The target was a type II toxin-antitoxin system death-on-curing family toxin from Eubacteriales.

Target sequence: MINLTLEEVLLLHEKLLNITDGLAGTRDLGLLESALYGVLQGFGNEEAYPTPEQRAARLAFSITQNHPFLDGNKRTAMLVMLMTLRLNQVQIRYSQQELIRLGFSVADGSLGYEGILNWINHHKLQGSDG

Starting minibinder: DRARRAARFLLNLLRRLTPEQERIMRGLFREFRAEYRARRRRGGSSSDDDFDEDLAVFLRFLERAEDVNFGNLTPDELEFARELFSVFFIDEDQ

All structures and effects on binding described here were computed, reflecting a model's judgement of the interface rather than any measurement.

The first candidate carried L11V, and its predicted affinity decreased relative to the parent, the best design so far. L11, in the binder's first helix, had rested against target E8 and L12. Valine only grazed these residues and target L11 and M83. It is just as nonpolar as leucine but a carbon shorter, so it probably lacked the reach to fill the site.

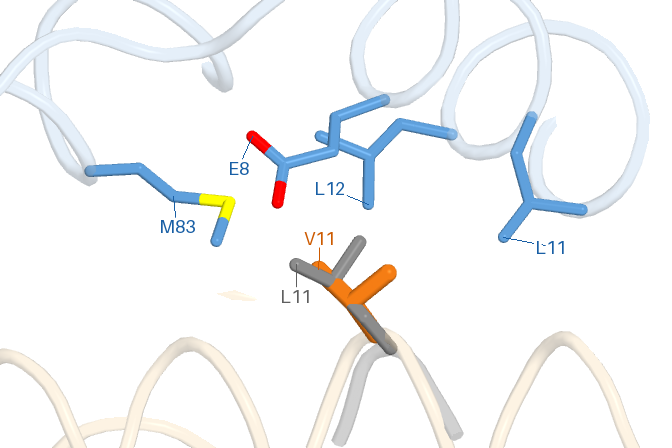
L11V beside target E8, L11, L12 and M83, with the old side chain in gray, the new one in orange and target residues in blue. Each close-up shows one of several predicted models, with close polar atoms joined by dashes; the description keeps to bonds found in a majority of the models.

With F88Y, in the binder's fourth helix, computed binding went down sharply. The phenylalanine lay against target L16, I19 and T20, and tyrosine kept the same neighbors. Its hydroxyl may have been a poor match for this largely nonpolar patch, since burying a polar group without a partner is costly. Binder D91 also lost its salt bridges to target K74 and R75.

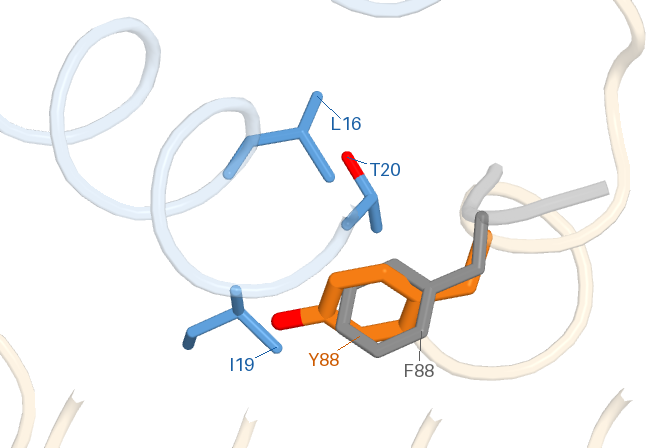
F88Y with target L16, I19 and T20.

L17Q was predicted to be very damaging. L17, in the loop after the binder's first helix, only brushed target K15 and I19, and glutamine retained just the light touch on K15. Binder E22 also stopped packing against K15. Such faint direct contacts hardly explain so large an effect, and the leucine may instead have helped hold the binder's own helices in place.

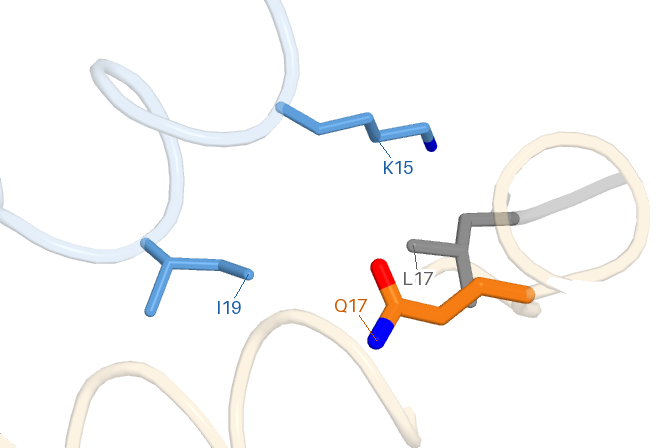
L17Q near target K15 and I19.

The next candidate, L84S, had weaker predicted binding. Both leucine and serine, in the fourth helix, made only marginal contact with target L79. Elsewhere, packing around target R86 was rearranged and binder D91 lost its salt bridge to target K74. Serine is small, polar and less suited to a helix, so it plausibly gave poorer support to this stretch of the binder.

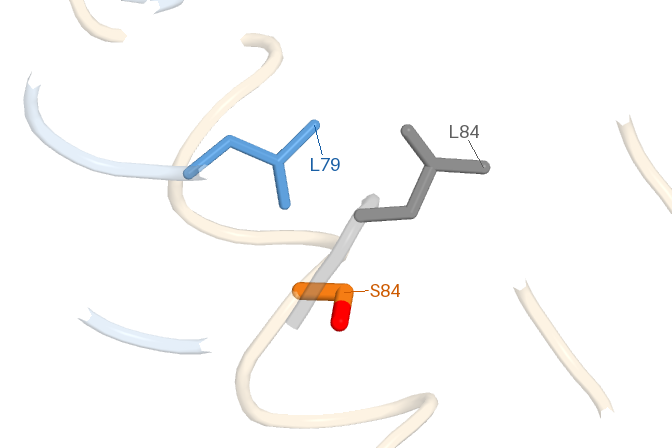
L84S next to target L79.

L17E lowered predicted affinity steeply. Glutamate might have paired with target K15, but it merely skimmed that residue and lost the leucine's slight contact with target I19. Binder E22 gave up both its packing against K15 and its hydrogen bond to target N18. As with glutamine, a polar side chain at position 17 seemed to unsettle the neighboring contacts.

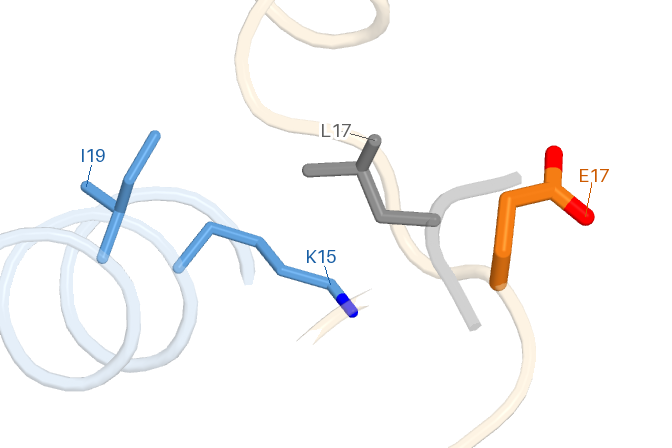
L17E alongside target K15 and I19.

For L11A, predicted binding was much weaker. Alanine lost the leucine's packing against target E8 and L12, leaving only a glancing contact with target L11. Binder L14 picked up a contact with L12, apparently too little to compensate. The larger loss with alanine than with valine suggested that this site needed nonpolar bulk.

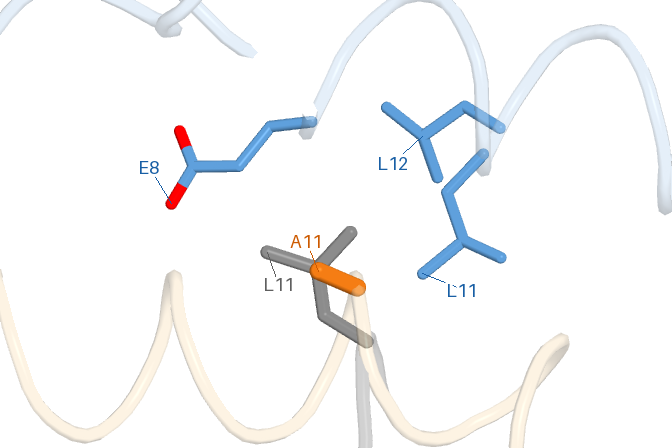
L11A with target E8, L11 and L12.

Computed binding went down with D1Q. The aspartate at the binder's N-terminus had formed a hydrogen bond to target Q89, and with glutamine the link ran through the backbone instead. The salt bridge between binder R33 and target D21 also disappeared. Removing a negative charge near the start of a helix can destabilize it, but the contacts gave no clear explanation.

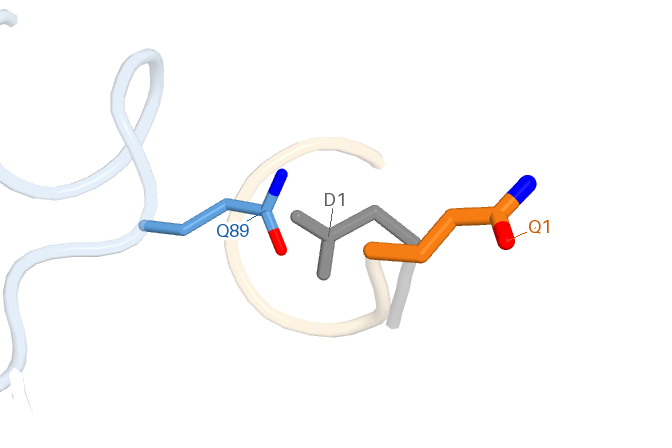
D1Q near target Q89, with the old binder overlaid on the new pose.

L17D was predicted to be highly damaging. Aspartate did form a salt bridge with target K15, which the leucine had only brushed, but binder E22 lost its own salt bridge and packing with that lysine. The new pair thus replaced an existing one. Glutamine, glutamate and aspartate had all fared badly here, pointing to a need for leucine's hydrophobic character that charge pairing could not meet.

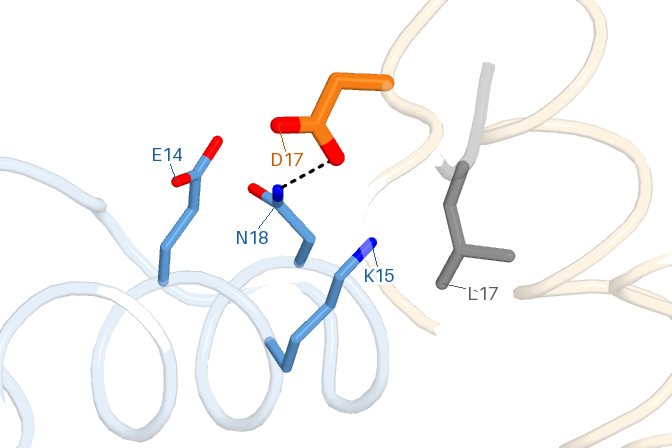
L17D with target E14, K15 and N18, the old binder superimposed on the new pose.

V87Q brought a large decrease in predicted affinity. The valine, in the fourth helix, had nestled among target L16, R75, M78 and L79. Glutamine held no consistent contact with the target, and the binder shifted position, losing packing as far apart as target K15 and Q96. A longer, polar side chain probably could not fit a pocket suited to a compact hydrophobic one.

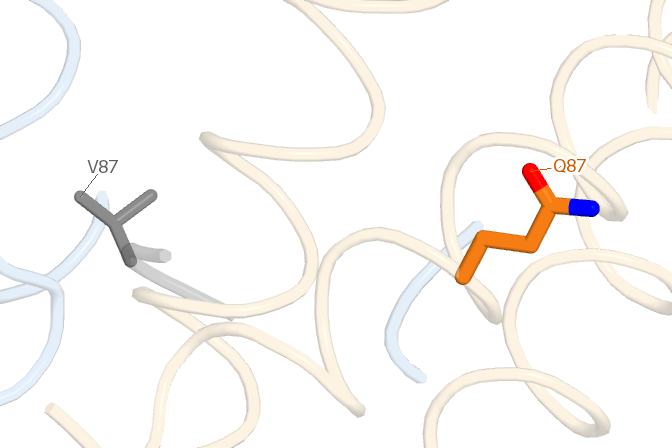
V87Q with the old binder overlaid on the new pose and no target residue near enough to be drawn.

R4K, in the first helix, weakened predicted binding. Lysine preserved the positive charge and lay against target I2 just as arginine had. Farther away, binder E83 gained contacts with target Y94, while binder E79 and Q94 lost their packing against target R86 and F104, respectively. These scattered changes offered no simple cause.

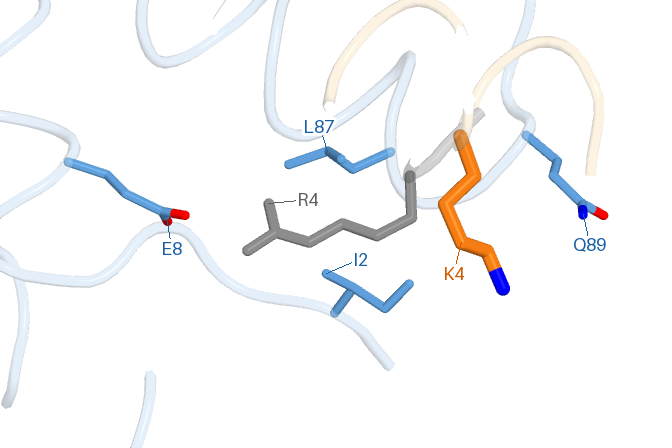
R4K among target I2, E8, L87 and Q89.

Predicted affinity also decreased with R4N. The short, neutral asparagine made only light contact with target I2, R86 and L87, in place of arginine's firmer packing against I2. Lost reach could not be the whole explanation, because lysine had kept that packing and still fallen short. Arginine's broad guanidinium group may have suited the surroundings better than either replacement.

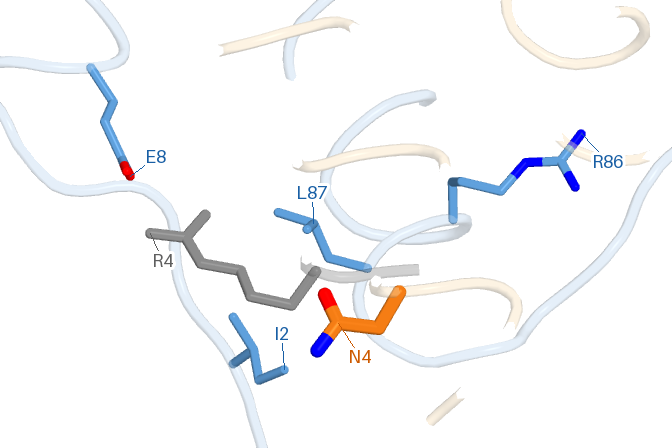
R4N among target I2, E8, R86 and L87.

L11I increased predicted affinity, and this candidate became the parent. Isoleucine sat against target E8 and L12, as leucine had. It retained the bulk that valine and alanine lacked, and its different branching may have fitted the surface more closely, though the contacts alone did not show why. The gain came despite the loss of a few other interactions, including the hydrogen bond from binder D1 to target Q89, which therefore appeared dispensable.

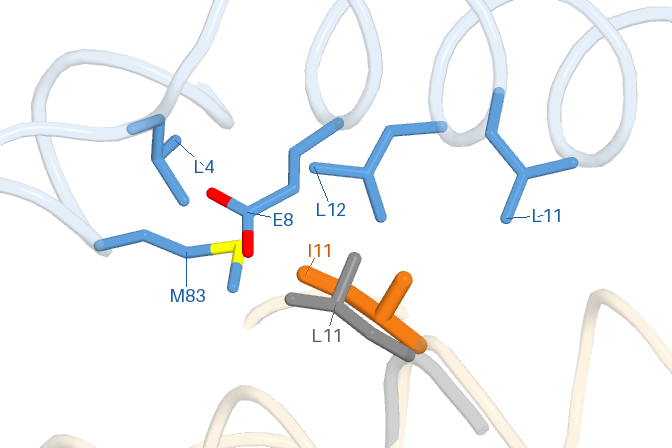
L11I surrounded by target L4, E8, L11, L12 and M83.

E83I, added to the L11I parent, was predicted to be advantageous and was carried forward. In the fourth helix, the glutamate had lain against target L82 and R86 and formed a salt bridge with the latter. Isoleucine kept the packing, while binder D76 formed a new salt bridge to R86. A hydrophobic side chain probably suited L82 and the aliphatic stem of R86 better, with acidic residues nearby left to satisfy the arginine's charge.

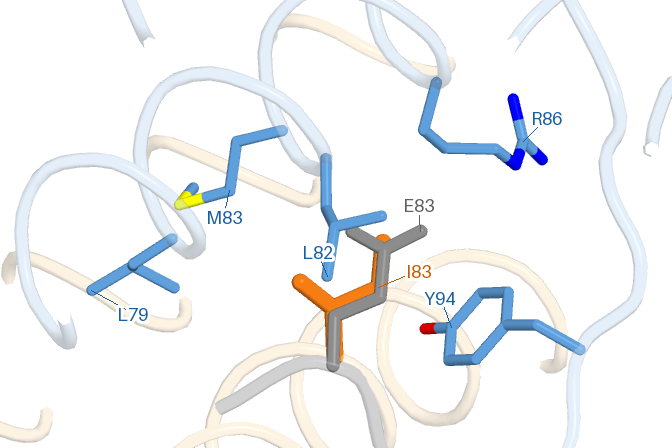
E83I with target L79, L82, M83, R86 and Y94.

When Y36F was made on the L11I/E83I parent, computed binding went up, and the mutation was kept. The tyrosine, in the binder's second helix, had only grazed target Q97 and I100. Phenylalanine settled against target Q96 and I100, and binder D54 also came into contact with Q96. Removing the hydroxyl likely let the ring sit closer to this surface, outweighing lost salt bridges to target E8 and D21.

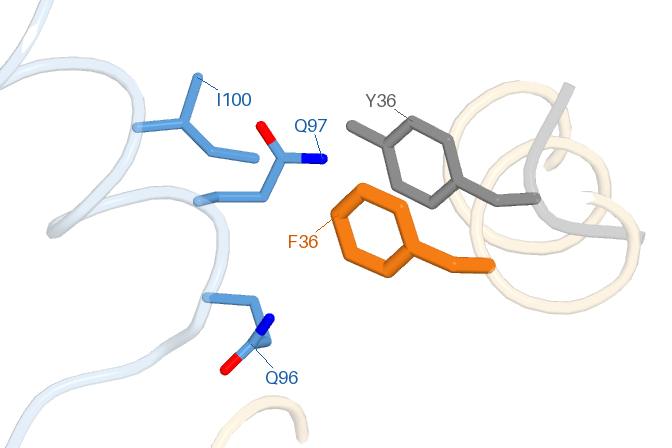
Y36F beside target Q96, Q97 and I100.

R15L gave weaker predicted binding than the L11I/Y36F/E83I parent. The arginine, in the first helix, had both leaned on target L11 and formed a salt bridge with target E7. Leucine kept the contact with L11 and added one with target K15, but could not pair with the glutamate. Binder D54 also lost its hold on target Q96. Extra nonpolar contact seemed a poor trade for a charge that had a partner.

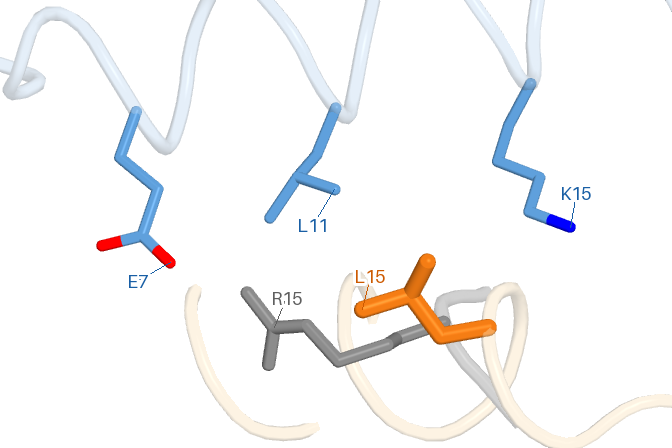
R15L with target E7, L11 and K15.

With E92P, predicted affinity decreased. In the parent, this glutamate in the binder's C-terminal loop lay against target G72 and K74, hydrogen-bonded to the backbone of K74 and R75, and formed a salt bridge with R75. Proline made no lasting contact with the target. It removed a possible repulsion from nearby target D71, but losing the polar network probably cost more, and its rigid ring may also have redirected the loop.

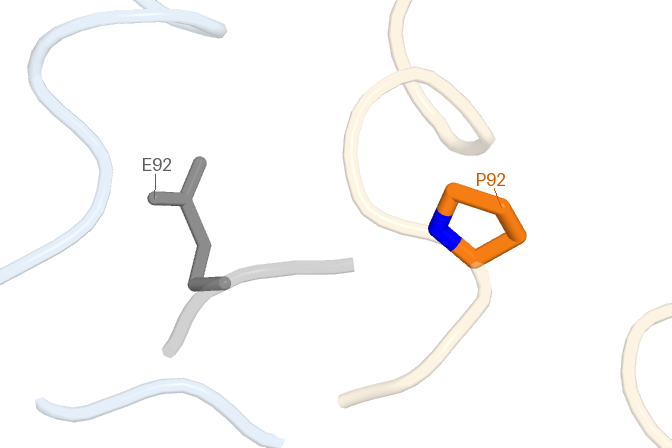
E92P with the old binder superimposed on the new pose and no target residue within drawing range.

The best design overall was L11I/Y36F/E83I, with much stronger predicted binding than the starting minibinder and a confidently modelled interface.

Final sequence: DRARRAARFLINLLRRLTPEQERIMRGLFREFRAEFRARRRRGGSSSDDDFDEDLAVFLRFLERAEDVNFGNLTPDELEFARILFSVFFIDEDQ

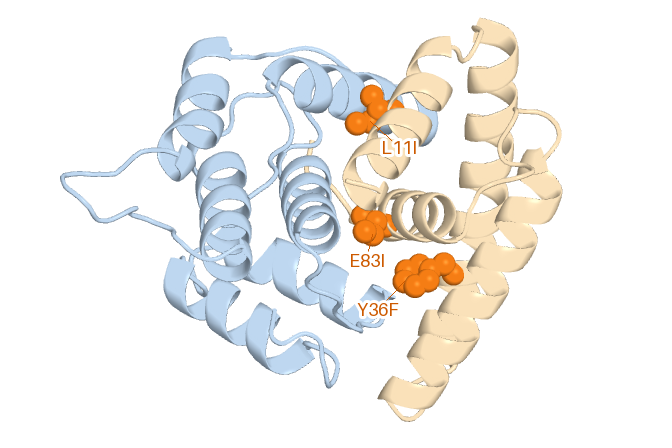
The whole final complex, with the target in pale blue, the binder in pale orange and the side chains that differ from the start as orange spheres.

Taken together, the predictions favored a hydrophobic center with closely fitting side chains. Binder V87 and F88 carried that center, with a compact nonpolar residue against target L16, M78 and L79 and a plain aromatic ring against target L16, I19 and T20. Around it, they favored isoleucine at binder position 11 against target E8 and L12, isoleucine at 83 against target L82, M83 and R86, and phenylalanine at 36 against target Q96 and I100. Leucine was preferred at binder positions 17 and 84, even though neither touched the target much at the start.

At the edges, the predictions favored keeping arginine at binder positions 4 and 15, paired in the final model with target E8 and E7, and glutamate at 92, against the backbone of target K74 and R75 and the charge of R75. The changes to avoid were shrinking position 11, adding a hydroxyl to the ring at 88, placing polar residues at 17, 84 or 87, and removing a paired charge when no neighbor could take over its role.